# Mutating a nanobody against a Bacteroidota hemoglobin

A tryptophan on one of the target's helices is the landmark of this site, which also takes in a second helix and the loop between them. The target is hemoglobin from Bacteroidota, possibly a single domain of it, and the binder is a 120-residue nanobody.

Target sequence: MEEIMKVLNYQPADVLDRYIDHPVSGMNQFFVDHPLHKSRAKLWELFQGWMHLASEPPDGEEMKDMLFFYNRLIEMMNLCYVLTQKNKKV

Starting binder: EVQLLESGGGEVQPGGSLRLSCAASGFTVSDDLMSWYRQAPGKQREWVSVIFTSGGTKYAESVKGRFTISRDNAKNTLYLQMSSLRAEDTAVYYCARLSLNEYGQAIFSWGQGTLVTVKP

The predicted pose of the binder on its target:
């Protein structure tokens, strides 16, 4: 328990401290490390992996919920990318 | 232009078999998630089966062991082999494609449907 908590506190706190005052810089570094088109492809692969490995048959409600979340996460990622591009031109 | 053209529906006795086909054009069936859905009179459209790009398959519990989804990449065609048909299987069956738009969002494309009637 304590070792798991230390790992979680160390990693999230360390990243947050680095970018808390410059959040768009953190977003920009993400896209430097993970270009937008590759990030979208990875999310699609993760979504397919979830559908394939789910131990239960998908029902209509669970599928709708996960697909809605996936599309919203893609939208958020696209908006973050746009924000980093606007700040670069300023 | 993307098209999905279902065929193979008809009337069948309980316990009978049918094979549905979905001829695809404008894309390659092995590149996208391909599915079958159905809609019985007065009910919402429900998922039946999916074949993933990897070739893995999944089925709704109500059809497991009786229905088989497959594709023929040379003919660019999706199939649903239905056996041990029951009155509850009476529905319009739709071929569906789940693909990504230019923004990376997943979008359905639907065929017109083919009617399967299992006589009482």
């Amino acid at each position: 328990m304590e070792e798991i908590m230390k790992v979680l506190n160390y990693q999230p706190a360390d990243v947050l401290d680095r970018y808390i005052d410059h959040p768009v810089s953190g977003m920009n570094q993400f896209f430097v490390d993970h270009p937008l088109h590759k990030s979208r492809a990875k999310l699609w692969e993760l979504f397919q992996g979830w559908m394939h490995l789910a131990s239960e048959p998908p029902d209509g409600e669970e599928m709708k919920d996960m697909l809605f979340f996936y599309n919203r996460l893609i939208e958020m990622m696209n908006l973050c990318y746009v924000l980093t591009q606007k700040n670069k031109k300023v | 232009e993307v098209q999905l053209l279902e065929s193979g529906g008809g009337e069948v006795q309980p316990g009978g078999s049918l094979r549905l086909s979905c001829a695809a054009s404008g894309f390659t069936v092995s590149d996208d998630l391909m599915s079958w859905y159905r809609q019985a009179p007065g009910k919402q459209r429900e998922w039946v089966s999916v074949i993933f790009t990897s070739g893995g398959t999944k089925y709704a519990e109500s059809v497991k062991g009786r229905f088989t989804i497959s594709r023929d990449n040379a003919k660019n065609t999706l199939y649903l082999q239905m056996s041990s048909l029951r009155a509850e299987d009476t529905a319009v069956y739709y071929c569906a494609r789940l693909s990504l738009n230019e923004y990376g969002q997943a979008i359905f494309s639907w065929g017109q449907g083919t009617l399967v009637t299992v006589k009482p």

All structures and outcomes here come from computation, and none from experiment. Numbering runs sequentially along each chain and follows no antibody scheme.

In the starting model, the tryptophan, target W44, is surrounded by binder L33, L98, L100 and A106. Of the binder's three recognition loops, CDR1 and CDR2 face target Q48, M51 and H52, while CDR3 follows the helix from L67 to N78. Each step mutates the running best, initially the starting binder.

## Step 1: K58->W and L100->W

Binder K58, in CDR2, hydrogen-bonds to the backbone of target M51 and A54 and rests against P58. Binder L100, in CDR3, lies against target W44. With tryptophan at both positions, the variant is predicted to bind far less strongly than the running best and is dropped.

No reliable pose emerges. Tryptophan cannot reproduce lysine's flexible reach to backbone oxygens, and it may crowd target W44, but either mutation could be responsible.

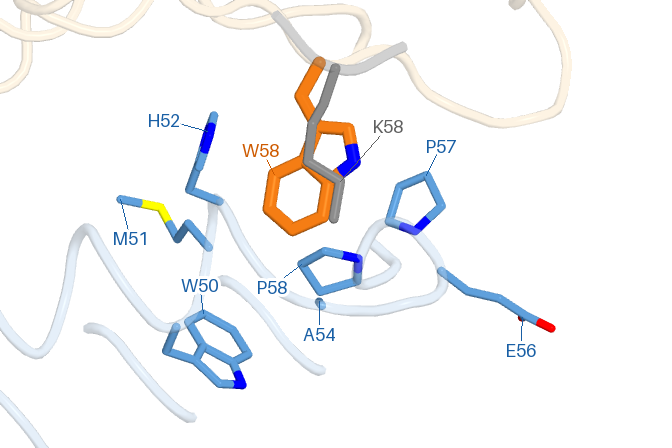
Binder K58->W near target M51, A54 and P58, with the old side chain gray, the new one orange and target residues blue. Here and below, any dashes link polar atoms that lie close in one sampled model; the text follows the consensus of the predictions, so the two can differ.

## Step 2: K58->V and A106->Y

Valine replaces the backbone-binding lysine. Tyrosine replaces CDR3's A106, which nestles against target W44 and Y70 and bonds through its backbone to N71. On this prediction, the pair would weaken binding, so it is set aside.

The variant's placement is uncertain. Valine's side chain cannot donate hydrogen bonds, and tyrosine may be too large for the space alanine fills.

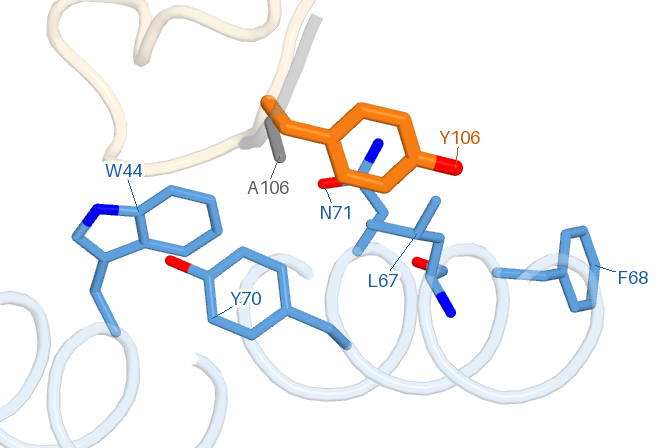
Binder A106->Y among target W44, L67, Y70 and N71.

## Step 3: L100->F and A106->N

Both mutations alter CDR3 residues that touch target W44. With them, the binder likely ranks far below the running best, and neither is kept.

The model settles on no dependable arrangement. A rigid ring at 100 may fit poorly, and an amide at 106 may be costly to bury beside aromatic rings.

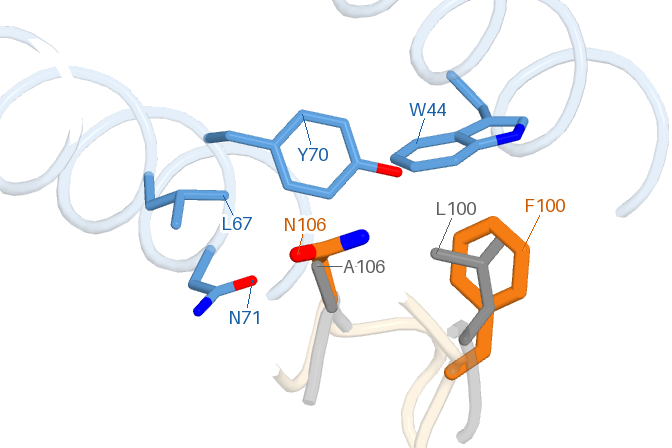
Binder L100->F and A106->N with target W44, L67, Y70 and N71.

## Step 4: K58->L and L100->W

Leucine replaces the lysine that bonds to target M51 and A54, and tryptophan again replaces the leucine on W44. Predicted engagement of the target is sharply reduced, and the running best stands.

New contacts cannot be assigned with confidence. The result resembles step 1, but both variants lose the lysine and gain W100, so the causes remain entangled.

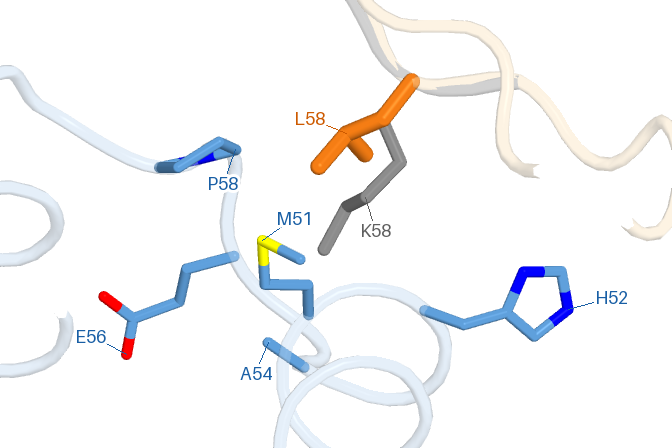
Binder K58->L, laid onto the earlier design's pose, near target M51, A54 and P58.

## Step 5: L33->W and A106->F

Binder L33, in CDR1, contacts target W44, Q48 and M51, while binder A106 meets W44 and Y70. With aromatic residues at both positions, the binder likely ranks below the running best and is discarded.

There is no trustworthy pose to inspect. Enlarging two neighbors of target W44 plausibly overfills the space around it.

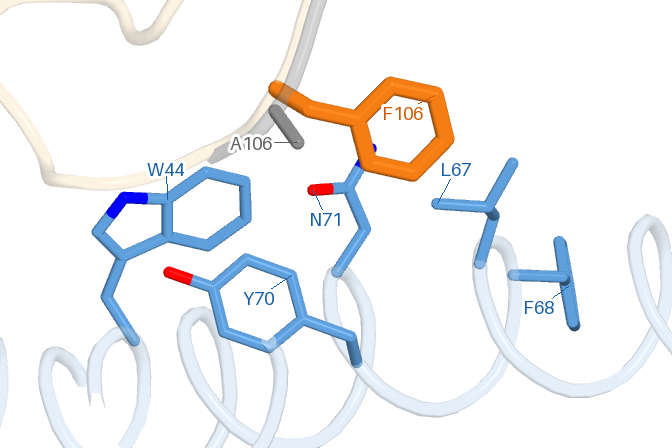
Binder A106->F among target W44, L67, Y70 and N71.

## Step 6: S54->H and G104->P

CDR2's S54 only grazes target H52, and CDR3's G104 makes a backbone hydrogen bond to target Y70. The variant is expected to bind less tightly than the running best and is not retained.

Its pose is unresolved. Proline removes glycine's backbone NH and restricts the loop's shape, which could matter, though the histidine may also contribute.

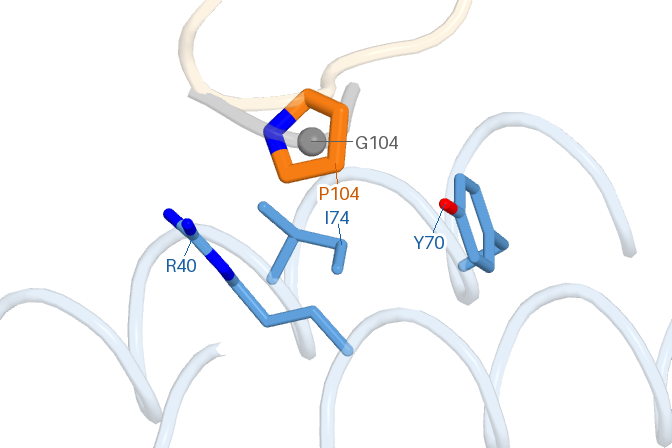
Binder G104->P beside target R40, Y70 and I74.

## Step 7: L33->V and Q105->I

Valine shortens the CDR1 side chain lying on target W44, Q48 and M51. Isoleucine replaces CDR3's Q105, which leans on target I74. The variant is predicted to bind more strongly and becomes the running best.

V33 keeps leucine's partners, while I105 spreads across target N71, I74 and E75. Binder T53 gains packing and a backbone hydrogen bond with target Q48, and binder G104 loses its bond to Y70. Isoleucine probably covers the helix better, and valine may let CDR2 settle closer, but their shares are not separated.

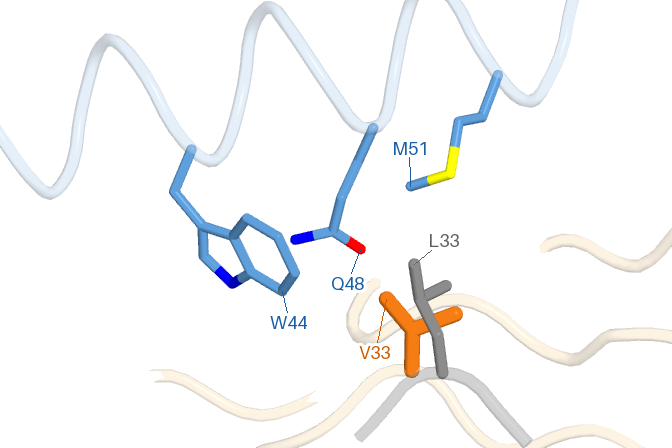
Binder L33->V against target W44, Q48 and M51.

## Step 8: I105->T

Threonine replaces the new isoleucine spanning target N71, I74 and E75. On this prediction, the mutation would make binding weaker, so I105 stays.

T105 touches only target N71, although the bond from binder G104 to Y70 returns. Threonine branches like isoleucine but is shorter and more polar, which suggests that nonpolar reach toward target I74 is worth more than the recovered bond.

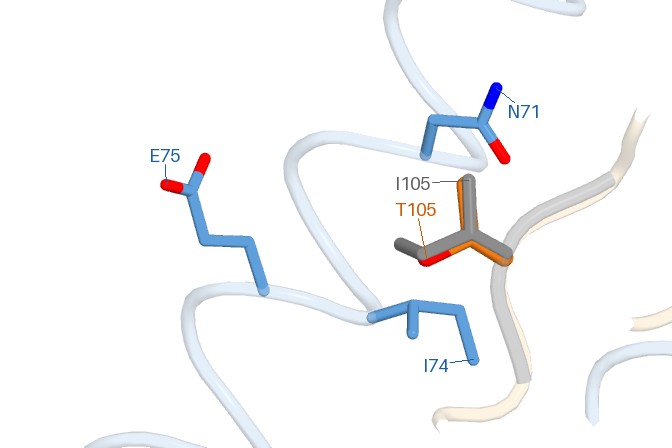
Binder I105->T beside target N71, I74 and E75.

## Step 9: T53->V and G56->R

In CDR2, T53 packs against target Q48 and hydrogen-bonds to it through side chain and backbone, while G56 just brushes target H52. With both mutations, the modelled binder holds the target less firmly, and the pair is dropped.

R56 lies against target H52 and binder G104 regains its bond to Y70, but V53 scarcely reaches Q48. Valine is about threonine's size without the hydroxyl, so lost hydrogen bonding is a likely cost.

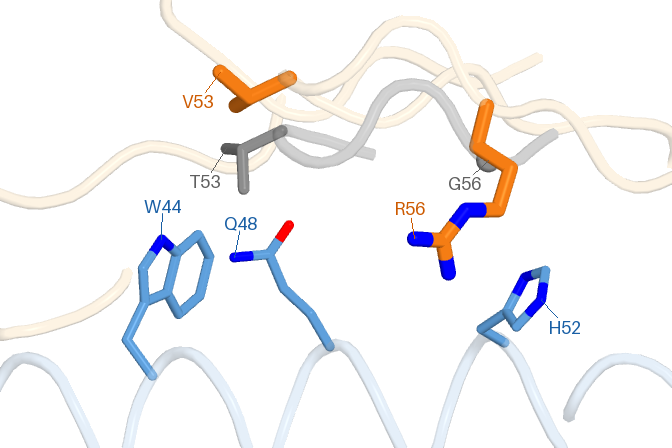
Binder T53->V and G56->R with target Q48 and H52.

## Step 10: A106->E

In the running best, A106 sits against target Y70 and bonds through its backbone to N71. With glutamate there, computed engagement of the target is greatly reduced, so alanine remains.

No convincing pose is found, but here the loss belongs to a single mutation. A carboxylate probably pays heavily for shedding water among target W44, L67 and Y70.

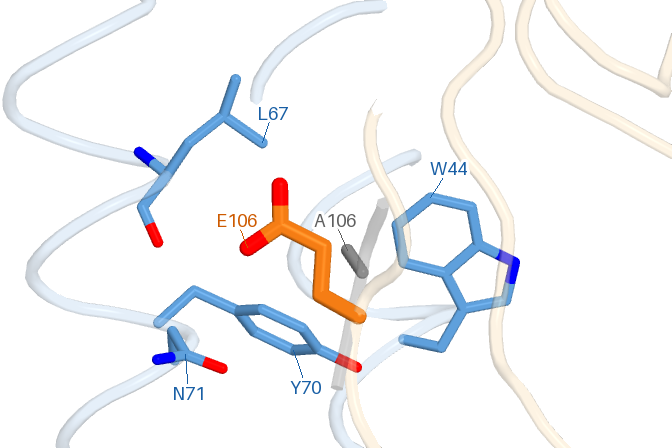
Binder A106->E among target W44, L67, Y70 and N71.

## Step 11: T53->S and S99->G

Serine trims a methyl from the threonine bonded to target Q48. Glycine replaces CDR3's S99, which has no lasting target contact. With these mutations, the binder likely ranks above the running best, and both are carried forward.

S53 keeps the side-chain and backbone hydrogen bonds to target Q48 without the packing, and G99 lightly touches W44. The hydroxyl thus seems to be the useful part at 53. Glycine may ease the CDR3 turn, but the contacts do not explain the gain.

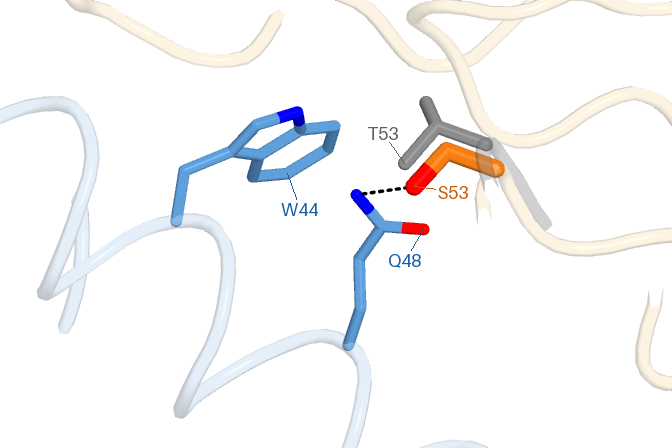
Binder T53->S near target W44 and Q48.

## Step 12: K58->R and I105->P

Binder K58 now bonds to the backbone of target M51, A54 and E56 and lies along H52. Binder I105 covers target N71, I74 and E75. The variant is expected to bind far less tightly than the running best and is discarded.

It cannot be placed reliably. Arginine keeps the charge but changes the bonding geometry, while proline shortens the side chain and may distort CDR3. Either could account for the loss.

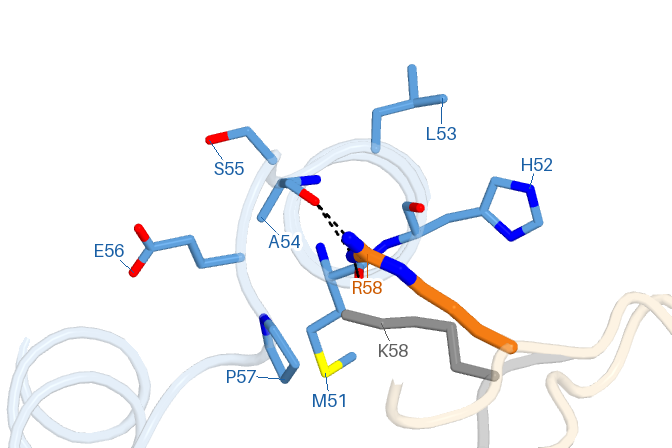
Binder K58->R near target M51, H52, A54 and E56.

## Step 13: L100->P

Proline replaces the CDR3 leucine resting on target W44. This variant is predicted to bind more strongly and takes over as the running best.

P100 still meets W44, and the new contacts arise in CDR1: binder D32 hydrogen-bonds to target W44, and the backbone of binder D31 bonds to Q48. Proline's compact ring often sits well on aromatic faces. Here it may also stiffen CDR3 and leave room for CDR1 to approach.

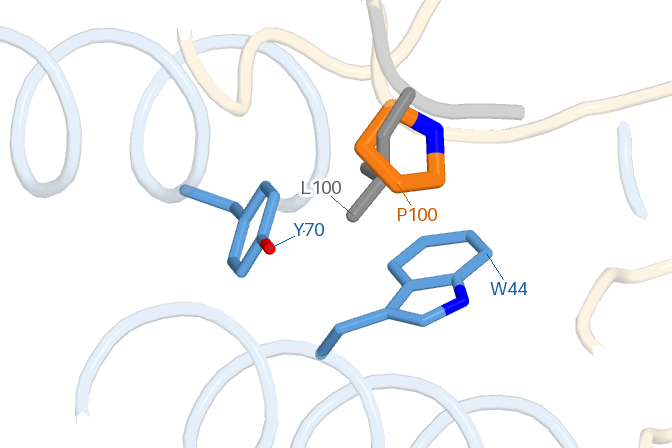
Binder L100->P with target W44 and Y70.

## Step 14: D32->V and F52->K

Binder D32 makes the new hydrogen bond to target W44, and CDR2's F52 covers target M51 and H52. With both replaced, the modelled binder holds the target much less firmly, so neither mutation is kept.

V32 only skims target W44 and Q48, and binder D31 loses its bond to Q48. K52 retains phenylalanine's partners. Added contacts from binder V33 to M51 and G104 to Y70 do not compensate. Both the lost CDR1 bonds and a charge placed against methionine are plausible costs.

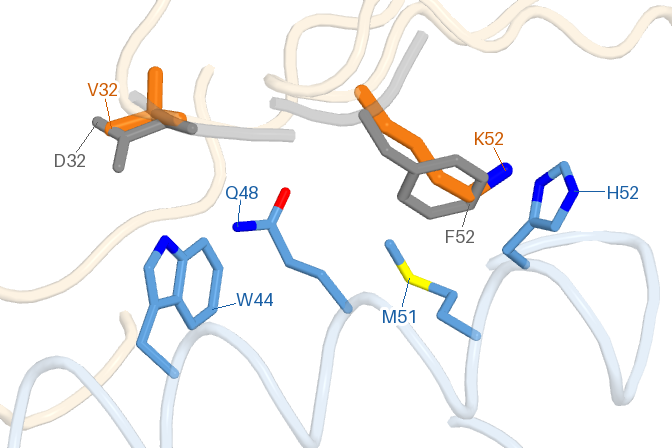
Binder D32->V and F52->K with target W44, Q48, M51 and H52.

## Step 15: P100->F

Phenylalanine replaces the proline against target W44. On this prediction, binding would be far weaker, and P100 stays.

F100 still touches W44, but binder D32 and A106 lose their contacts with that tryptophan, and binder D31 loses its bond to Q48. A large ring seems to displace its neighbors, which also fits the earlier losses in variants carrying F100 or W100.

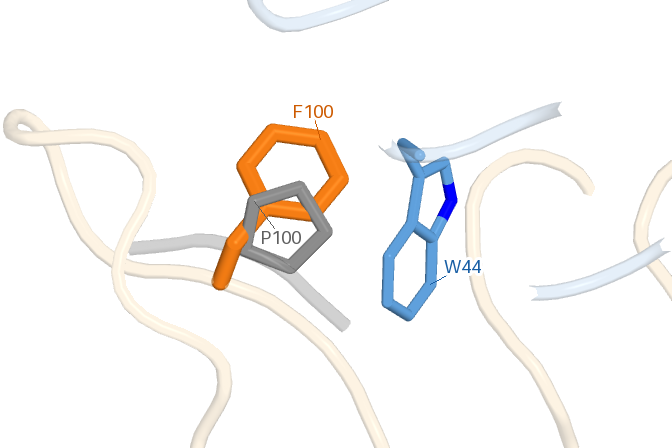
Binder P100->F against target W44.

## Step 16: D31->Q

CDR1's D31 hydrogen-bonds through its backbone to target W44 and Q48. With glutamine there, predicted engagement is comparable to that of the running best, which keeps D31.

Q31 makes the same bonds. Because the main chain supplies them, the side chain and its charge probably matter little.

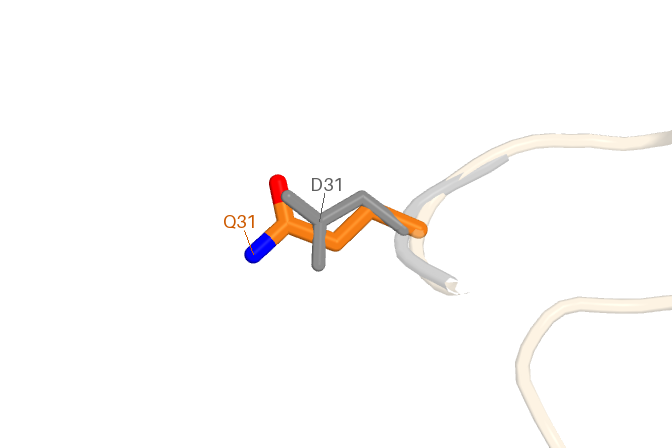
Binder D31->Q, with no target residue close enough to be drawn.

## Step 17: A106->V

Valine enlarges the alanine that touches target W44 and Y70 and bonds through its backbone to N71. The binder likely ranks alongside the running best, and the mutation is not adopted.

V106 keeps those contacts and reaches target L67, which binder L98 gives up. Binder V33 also gains target M51, and binder F108 gains P58. Packing appears to be redistributed without net benefit, suggesting room for a small nonpolar branch here.

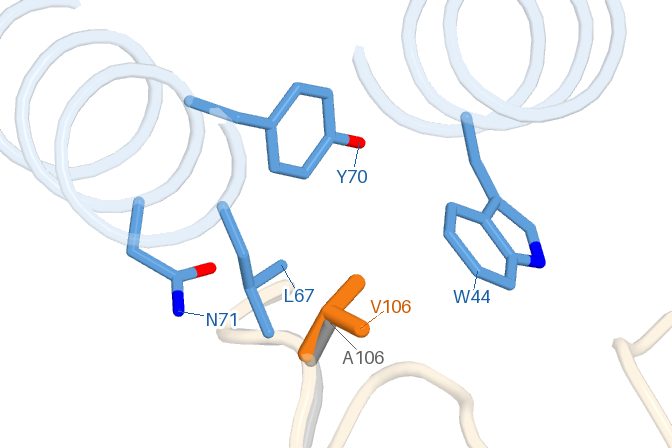
Binder A106->V among target W44, L67, Y70 and N71.

## Step 18: L98->Y and G99->Y

In CDR3, L98 bridges target W44, M51 and L67, while G99 is at the edge of contact with W44. The double tyrosine variant is expected to bind much less tightly than the running best and is dropped.

Y98 meets target W44 and M63 but leaves M51 and L67, and Y99 hardly engages W44. Binder D31 and D32 lose their hydrogen bonds to the target, though binder G104 regains its bond to Y70. The added bulk probably pushes CDR1 away.

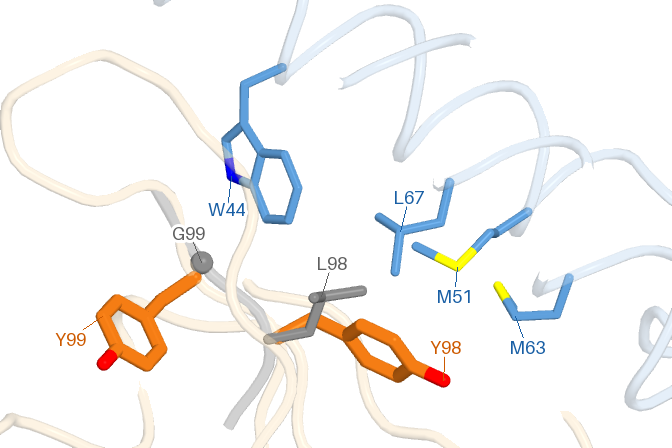
Binder L98->Y and G99->Y with target W44, M51, M63 and L67.

## Step 19: T57->S

CDR2's T57 makes only glancing contact with target H52. The serine variant is predicted to bind about as strongly as the running best, so T57 is retained.

S57 is equally peripheral, which suggests that the missing methyl does little at the interface.

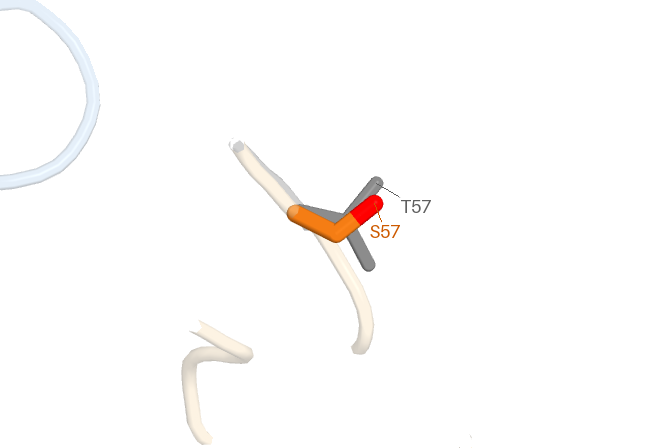
Binder T57->S, with no target residue near enough to be shown.

## The design with L33->V, T53->S, S99->G, L100->P and Q105->I

The overall best design is the one from step 13: EVQLLESGGGEVQPGGSLRLSCAASGFTVSDDVMSWYRQAPGKQREWVSVIFSSGGTKYAESVKGRFTISRDNAKNTLYLQMSSLRAEDTAVYYCARLGPNEYGIAIFSWGQGTLVTVKP

It is predicted to bind far better than the starting binder, with moderate confidence in the modelled interface.

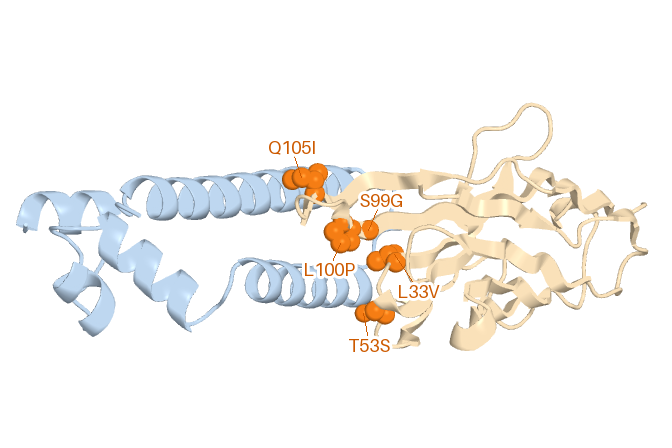
The whole final complex, with the target pale blue, the binder pale orange and side chains that differ from the start as orange spheres.

## What this target wants from a binder

The predictions favor compact nonpolar side chains around target W44: binder V33, L98, P100, and alanine or valine at 106. This arrangement appears to let binder D32 and the backbone at 31 hydrogen-bond to the helix carrying W44. On the other helix, they favor isoleucine at 105 across target N71, I74 and E75, with binder F108 on L67 and the backbone of binder Y103 bonded to R40 and N78.

In CDR2, the favored design has a small hydroxyl side chain at 53 for target Q48, phenylalanine at 52 over M51 and H52, and lysine at 58 for the backbone of M51 and A54. These preferences are less certain because each position is mutated only alongside another. Binder Y37, W47 and V50 meet the target loop from P57 to D59 and remain untested, while positions 31 and 57 tolerate the modest changes tried.

The predictions most clearly disfavor phenylalanine at 100 and glutamate at 106, with a smaller penalty for threonine at 105. Paired mutations also argue against other large aromatics around target W44 and against replacing binder K58. The bond from binder G104 to target Y70 seems a poor goal in itself, since it returns in several variants predicted to bind more weakly.